Side chain choices for a nanobody against a heavy-metal-associated domain protein

The target is a bacterial heavy-metal-associated domain-containing protein.

Target sequence: MKKLIFLSLFFSILNAYEYTLEVPKMHCPLCTAIVRKALLKIDGVTKVNVSLDTKNAIIKSDKELNESMINQALFDTGYQGILK

Starting nanobody, numbered sequentially along the chain: EVQLVESGGGLVQPGGSLRLSCAASGRTSDILTMAWYRQAPGKGRELVAGINIGGRTRYADSVKGRFTISRDNAKNTLYLQMNSLRPEDTAVYYCAAIALDLLGDGPDDFELKDYWGQGTLVTVSS

The predicted pose of the binder on its target:
Amino acid sequence: MKKLIFLSLFFSILNAYEYTLEVPKMHCPLCTAIVRKALLKIDGVTKVNVSLDTKNAIIKSDKELNESMINQALFDTGYQGILK
Amino acid sequence: EVQLVESGGGLVQPGGSLRLSCAASGRTSDILTMAWYRQAPGKGRELVAGINIGGRTRYADSVKGRFTISRDNAKNTLYLQMNSLRPEDTAVYYCAAIALDLLGDGPDDFELKDYWGQGTLVTVSS
């Protein structure tokens, strides 16, 4: 693949980030939508996939996130999460 | 769709106590979390304490052990009990709520929306 080289390539391409968050108390589709929308409000987050079957949210971000930012977003929903 | 009105601010001496109230009205059943924020002169707005729909609380480190957040769900009122007040607690205190803003009947037909009160001034000074 032609590296897309952007070149810019810059470091920013190398800084694309993915996190897996376990949210064991999600029990319904509304729960997953609430969690997804809350995580999408974090600055830098570009995509969130939430699975009711695994109780996991996969978070993609173009900025580095820390556990505190994720925990604060989840606090607002009433759910608790464990960053893997 | 949610309105928040703070009260209880005022002038108090260091070491004193004050209790803030925030009355919520409108679609209060859609509220997931309520919180107190404060903004001191020349600084950004910071979280002081929060309480979510599950009853869990969070506090800024600077207020732990001195401030207590609580909520009376029957009265739709949020409280902040502030003890052992210090001059650095001087700020405008804002009530905030995060609620579902329903847009339709579909499973994704909502947003998470922030609501803010107008603020109440707390001054801690001799």
């Amino acid at each position: 693949m032609k590296k897309l080289i952007f070149l810019s390539l810059f470091f920013s391409i190398l800084n694309a980030y993915e996190y897996t968050l376990e949210v064991p108390k999600m029990h319904c589709p509304l729960c997953t939508a609430i969690v997804r929308k809350a995580l999408l409000k974090i600055d830098g987050v570009t995509k969130v996939n939430v699975s009711l079957d695994t109780k996991n949210a996969i978070i993609k971000s173009d900025k580095e996130l820390n556990e505190s930012m994720i925990n604060q977003a989840l606090f607002d929903t009433g759910y608790q999460g464990i960053l893997k | 769709e949610v309105q928040l009105v703070e009260s209880g601010g005022g002038l108090v001496q260091p070491g004193g106590s004050l209790r803030l109230s925030c009355a919520a009205s409108g679609r209060t059943s859609d509220i997931l979390t309520m919180a107190w924020y404060r903004q001191a002169p020349g600084k950004g707005r910071e979280l002081v304490a929060g309480i979510n729909i599950g009853g869990r609380t969070r506090y800024a480190d600077s207020v732990k052990g001195r401030f207590t957040i609580s909520r009376d769900n029957a009265k739709n009122t949020l409280y902040l009990q502030m003890n052992s007040l210090r001059p650095e607690d001087t700020a405008v205190y804002y009530c905030a709520a995060i609620a579902l803003d329903l847009l339709g009947d579909g499973p994704d037909d909502f947003e998470l929306k922030d609501y803010w009160g107008q603020g109440t001034l707390v001054t801690v000074s001799s």

All structures and binding changes here are computational predictions, not laboratory observations.

The first mutant changes the nanobody's Gly50 to Leu and Arg56 to His, both in CDR2. Its predicted binding is severely impaired, so the starting design remains the current lead. Gly50 originally grazes the target's Phe75, and Arg56 rests against the target's Gln80. Leucine may crowd a tight spot, but the mutant cannot be placed reliably on the target, so the cause is uncertain.

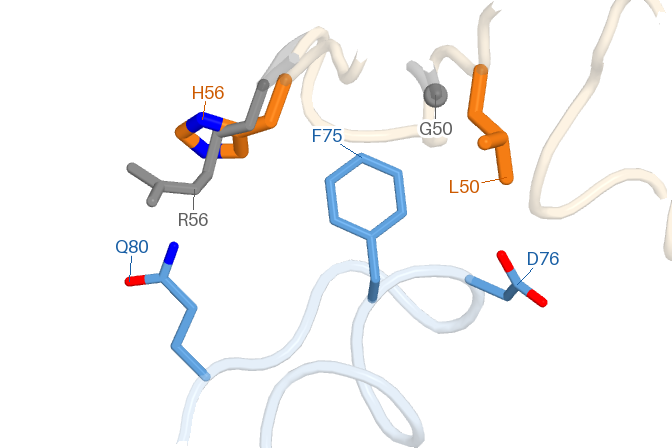
Arg56 to His and Gly50 to Leu near target Phe75, Asp76 and Gln80, with old side chains in gray, new ones in orange and target residues in blue. Only one of the repeated predictions is pictured each time, with dashes for its possible hydrogen bonds; a bond that most other predictions lack is treated as absent in the text.

Another CDR2 mutant pairs Asn52 to Phe with Arg56 to Leu. Of the two designs, the current lead is predicted to be by far the better binder. Its Asn52 hydrogen-bonds to the backbone of target Phe75 and lies against that residue and Gly78. A phenylalanine side chain cannot make that bond, which may be part of why no convincing complex emerges.

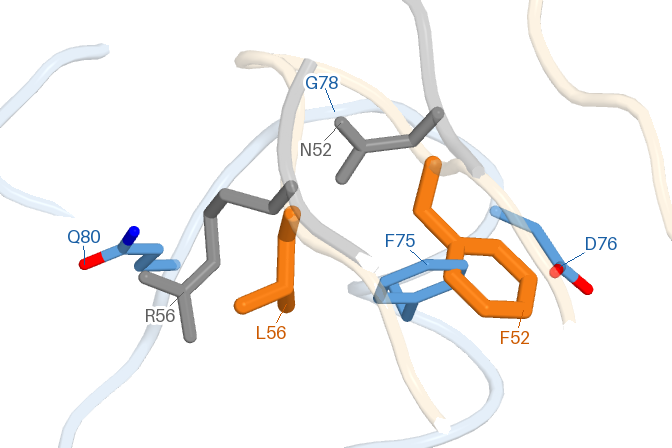
Asn52 to Phe and Arg56 to Leu, overlaid on the earlier pose beside target Phe75, Asp76, Gly78 and Gln80.

The nanobody bearing Thr33 to Ser in CDR1 and Arg56 to Gly is expected to stick about as well as the current lead, which stays. Thr33 touches target Phe75 and Asp76 and hydrogen-bonds to the latter's backbone. Serine loses the Phe75 contact but still meets Asp76 and bonds to it. Gly56 gives up target Gln80, while the nanobody's Glu111 gains a salt bridge to target Lys37, so gains and losses may cancel.

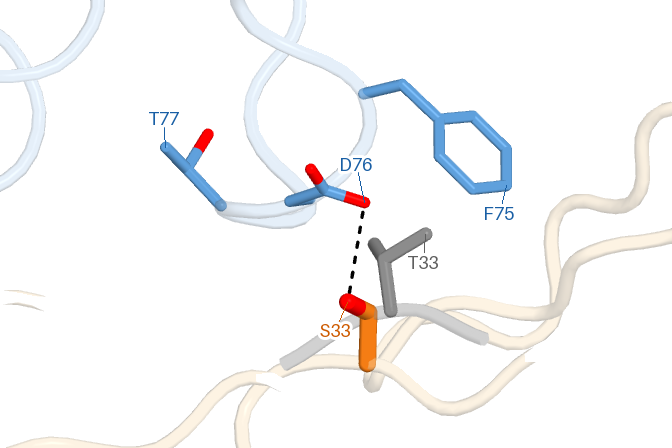
Thr33 to Ser beside target Phe75, Asp76 and Thr77.

Once Arg58 to Lys in CDR2 and Leu112 to Phe in CDR3 are in the sequence, predicted affinity is much higher. Lys58 leans on target Phe75 as arginine did. Phe112 keeps leucine's packing against the target's helical Lys37, Ala38 and Lys41 and also reaches Ile34, although a backbone hydrogen bond to Lys41 disappears. The larger ring plausibly covers more of this patch, where the lysines' hydrocarbon stems add nonpolar surface. Neither substitution is tested alone, and both carry forward.

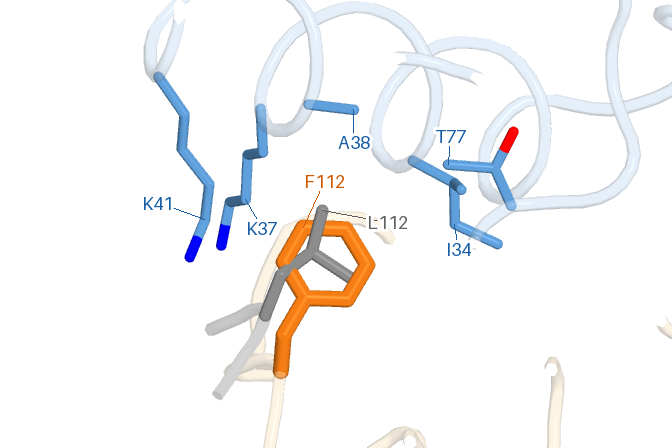
Leu112 to Phe among target Ile34, Lys37, Ala38, Lys41 and Thr77.

The next mutant combines Leu32 to Tyr in CDR1 with Asp108 to Leu and Phe112 to Tyr in CDR3. Modelled binding is greatly impaired, with no dependable pose. In the current lead, Leu32 brushes target Asp76 and Thr77, and Asp108 forms a salt bridge with target Arg36. Leucine cannot supply that charge, and the tyrosines may fit poorly, with extra bulk at 32 and a hydroxyl near nonpolar surface at 112.

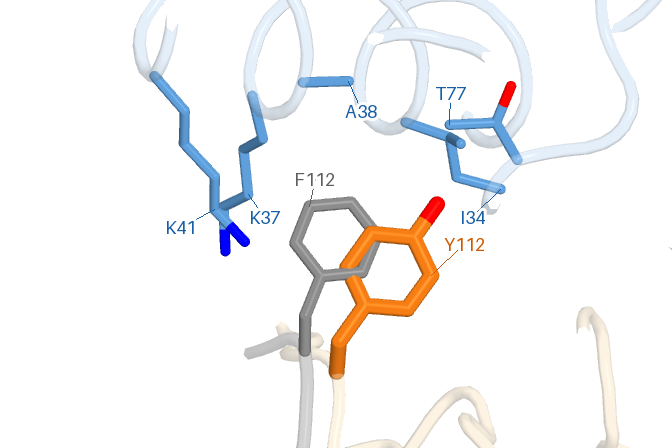
Phe112 to Tyr with target Ile34, Lys37, Ala38, Lys41 and Thr77.

Thr33 to Ser returns, now with Ile98 to Phe in CDR3. Between this mutant and the current lead, the prediction favors the mutant, and both substitutions are kept. Both positions still lie against target Asp76, with Ser33 hydrogen-bonding to that residue where threonine bonded to its backbone. The nanobody's Leu32 also settles against target Thr77. Since Ser33 was earlier part of a tie, Phe98 or the pairing may be what helps.

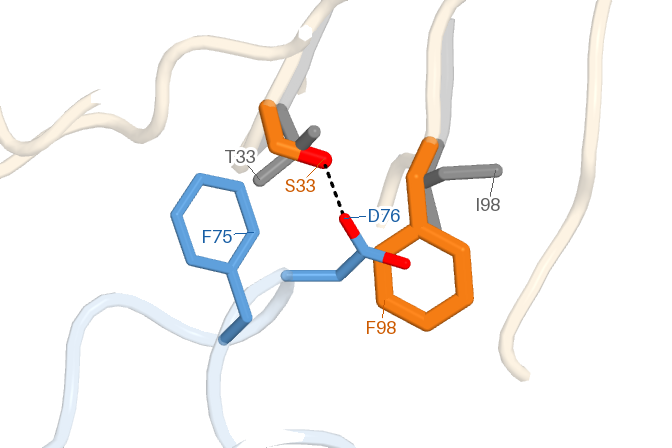
Thr33 to Ser and Ile98 to Phe beside target Phe75 and Asp76.

A nanobody carrying Ser33 to Thr, Arg56 to Asp and Asp108 to Gly is predicted to hold the target far less well than the current lead. The pose shifts, and none of these positions keeps a stable contact. Gone are Ser33's bond to target Asp76, Arg56's contacts with target Tyr79 and Gln80, Asp108's links to target Arg36 and Lys37, and Leu32's contact with target Thr77. Threonine served in earlier designs, so the charge changes are the likelier cause.

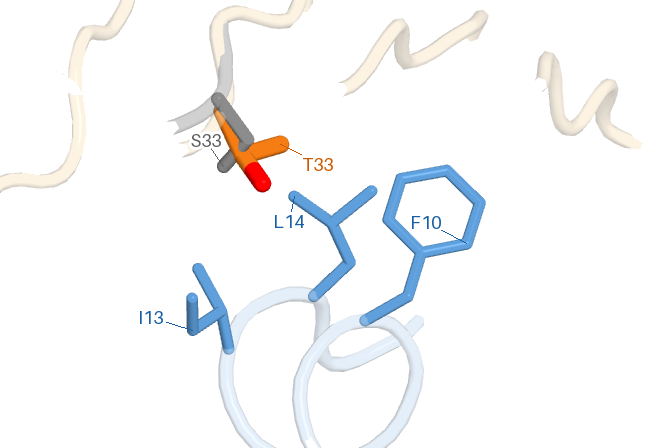
Ser33 to Thr, with the old binder overlaid on the new pose near target Phe10, Ile13 and Leu14.

With Leu32 to Phe and Lys58 to Tyr in place, computed affinity is much lower. The current lead sets Leu32 against target Thr77 and Lys58 against target Phe75. Rings may be too bulky here, or the positive charge at 58 may matter, but the mutant's placement is too uncertain to tell.

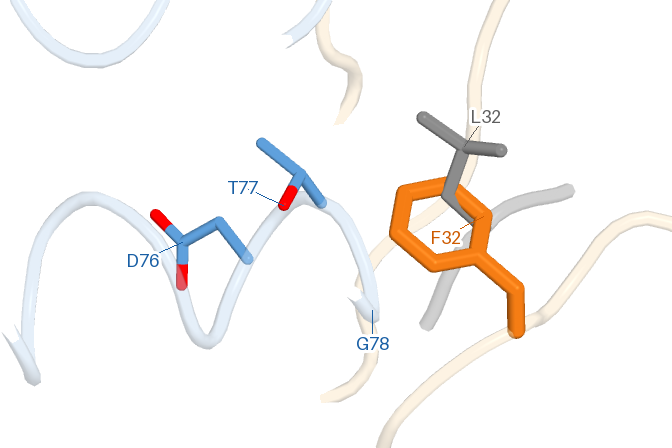
Leu32 to Phe near target Asp76, Thr77 and Gly78.

Next come Asp108 to Glu and Phe112 to Lys. In terms of predicted binding, this mutant is heavily impaired, and it has no well-defined pose. Lysine puts a positive charge where the ring lay against target Lys37 and Lys41, which probably causes repulsion. Glutamate keeps the charge that pairs with target Arg36, but its extra length may spoil the geometry.

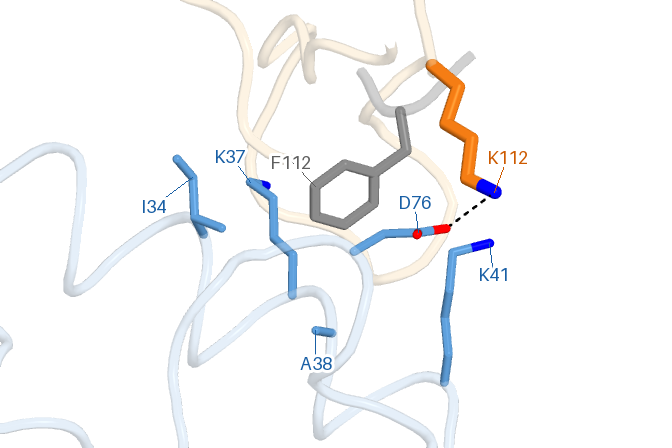
Phe112 to Lys with target Ile34, Lys37, Ala38, Lys41 and Asp76.

Another mutant joins Ser33 to Leu with Pro107 to Val and Asp108 to Glu. Of the two designs, the current lead is the much stronger predicted binder. Leucine lacks the hydroxyl that serine offers target Asp76, and valine replaces a proline that meets target Pro29 and may shape CDR3 beside the salt bridge. Without a trustworthy complex, these effects remain conjecture.

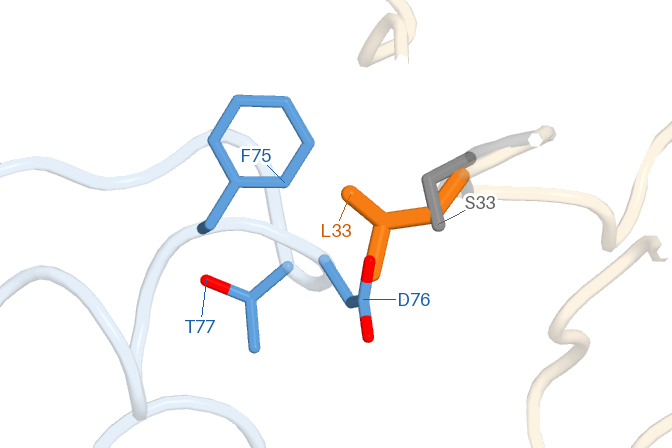
Ser33 to Leu, overlaid on the earlier pose beside target Phe75, Asp76 and Thr77.

The nanobody bearing Ile51 to Trp, Gly54 to Ala and Lys58 to Arg, all in CDR2, is expected to stick better than the current lead and replaces it. Alanine's methyl group reaches target Gly78, where glycine had no lasting contact. Arg58 stays against target Phe75 and adds a salt bridge to Asp76. The starting design's Arg58 lacked that bridge, so its surroundings probably matter. Trp51, like isoleucine, only skims target Phe75, and its contacts suggest no benefit.

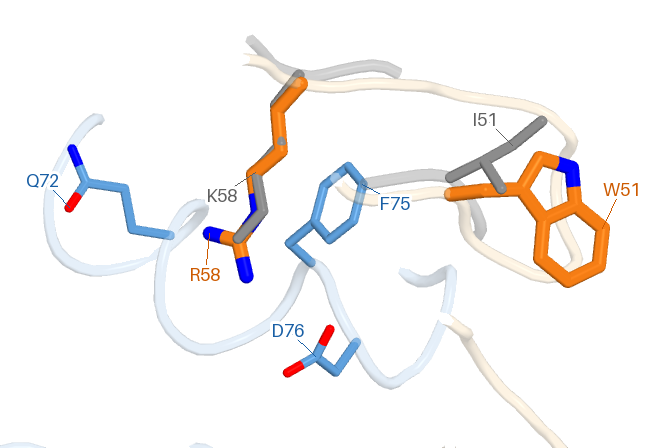
Lys58 to Arg and Ile51 to Trp near target Gln72, Phe75 and Asp76.

Once Leu32 to Lys, Asp108 to Asn and Phe110 to Ile are introduced, predicted affinity falls sharply. Lys32 only brushes target Thr77, and neutral Asn108 loses the salt bridge to target Arg36 and the backbone bond to Lys37. In CDR3, Phe110 spans target Leu30, Ala33, Ile34 and Lys37, whereas the smaller isoleucine misses Ile34. Pro107 also leaves target Pro29. A new bond from Arg56 to target Gln80 and a contact from Phe112 to target Thr77 evidently do not compensate.

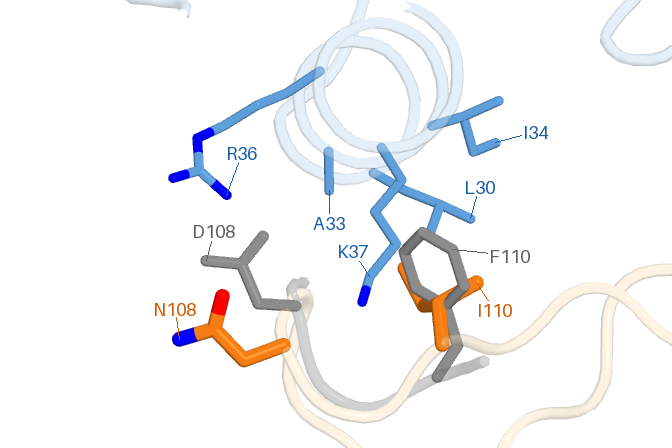
Phe110 to Ile and Asp108 to Asn with target Leu30, Ala33, Ile34, Arg36 and Lys37.

The following mutant has Arg56 to Gly, Phe98 to Leu and Leu102 to Phe. Computed binding is essentially unchanged, and the current lead stays. Gly56 gives up hydrogen bonds to the backbone of target Gly78 and Tyr79, along with the Gln80 contact, and Leu32 slips off target Thr77. Leu98 still meets target Asp76, while Phe102 in CDR3 makes a new nonpolar contact with target Leu30 that may offset the losses.

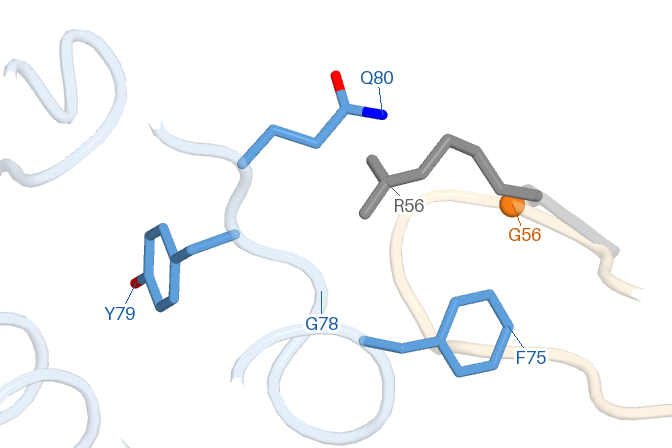
Arg56 to Gly near target Phe75, Gly78, Tyr79 and Gln80.

Leu32 to Tyr is then combined with Ala54 to His and Thr57 to Phe. Between the two designs, predicted binding strongly favors the current lead. There, Leu32 sits against target Thr77, Ala54 against target Gly78, and Thr57 just within reach of target Phe75. All three replacements are larger, so crowding is plausible, though no reliable pose confirms it.

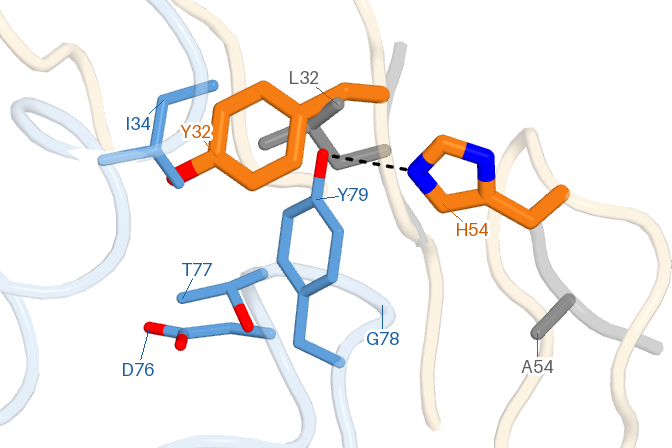
Leu32 to Tyr and Ala54 to His with target Ile34, Asp76, Thr77, Gly78 and Tyr79.

A nanobody with Leu100 to Val and Pro107 to Lys in CDR3 is modelled to stick less well than the current lead. Valine preserves leucine's contact with target Ile34, but Lys107 loses target Pro29. The unchanged Asp108 also loses its links to target Arg36 and Lys37, suggesting that proline helps hold its neighbor in position.

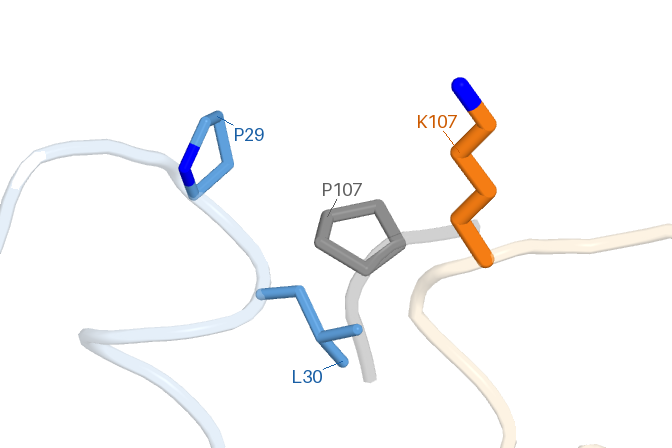
Pro107 to Lys near target Pro29 and Leu30.

With Asp108 to Glu and Phe110 to Tyr in the sequence, expected affinity is much lower. Despite its charge, Glu108 finds no stable partner. Tyr110 retains target Leu30 and Lys37 but loses Ala33 and Ile34, perhaps because its hydroxyl suits that nonpolar surface poorly. Phe112 comes away from target Lys37 and Lys41, and Leu32 from target Thr77. Arg56 gains a bond to target Gln80 and Leu100 a contact with target Leu30, apparently too little in return.

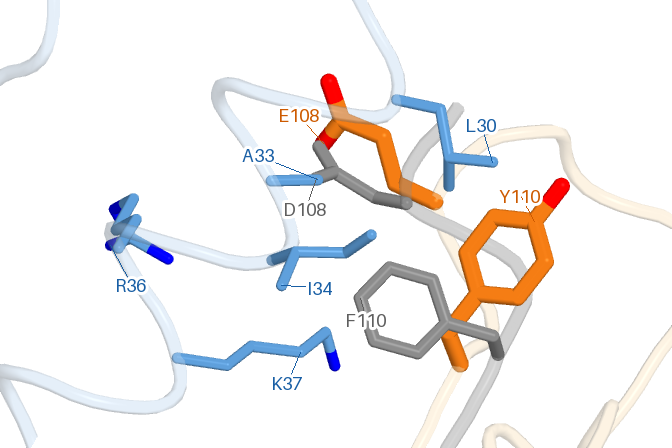
Phe110 to Tyr and Asp108 to Glu with target Leu30, Ala33, Ile34, Arg36 and Lys37.

The best design overall carries Thr33 to Ser, Ile51 to Trp, Gly54 to Ala, Ile98 to Phe and Leu112 to Phe, with position 58 back at arginine. Its interface is modelled with confidence, and it is predicted to bind far better than the start.

Its sequence: EVQLVESGGGLVQPGGSLRLSCAASGRTSDILSMAWYRQAPGKGRELVAGWNIAGRTRYADSVKGRFTISRDNAKNTLYLQMNSLRPEDTAVYYCAAFALDLLGDGPDDFEFKDYWGQGTLVTVSS

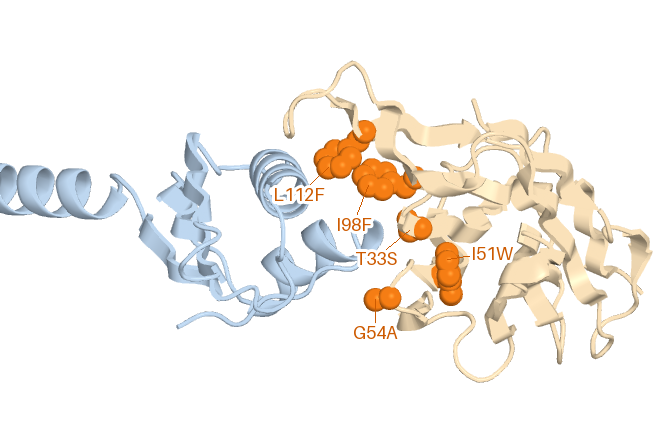
The whole final complex, with the target in pale blue, the nanobody in pale orange and side chains that differ from the start as orange spheres.

The predictions favor a binder that grips two patches. Along the target's helix from Pro29 to Lys41, they favor phenylalanines at nanobody positions 110 and 112, a nonpolar side chain at 100, and Pro107 beside an Asp108 that pairs with target Arg36. Around the target's Phe75 to Gln80, they favor a small hydroxyl side chain at nanobody position 33, a hydrogen-bonding Asn52, a compact Ala54, a positive Arg58, and hydrophobic residues such as Leu32 and Phe98. The nanobody's Arg56 looks more negotiable, since mutants with glycine there hold level.

Because substitutions always come in groups, the warnings are inferences. Every mutant that replaces the nanobody's Asp108 fares far worse, even with glutamate, as does every one with an aromatic residue or lysine at 32. The predictions also discourage bulky side chains at 33, 50, 52 and 54, lysine at 107, isoleucine or tyrosine at 110, and a hydroxyl or positive charge at 112.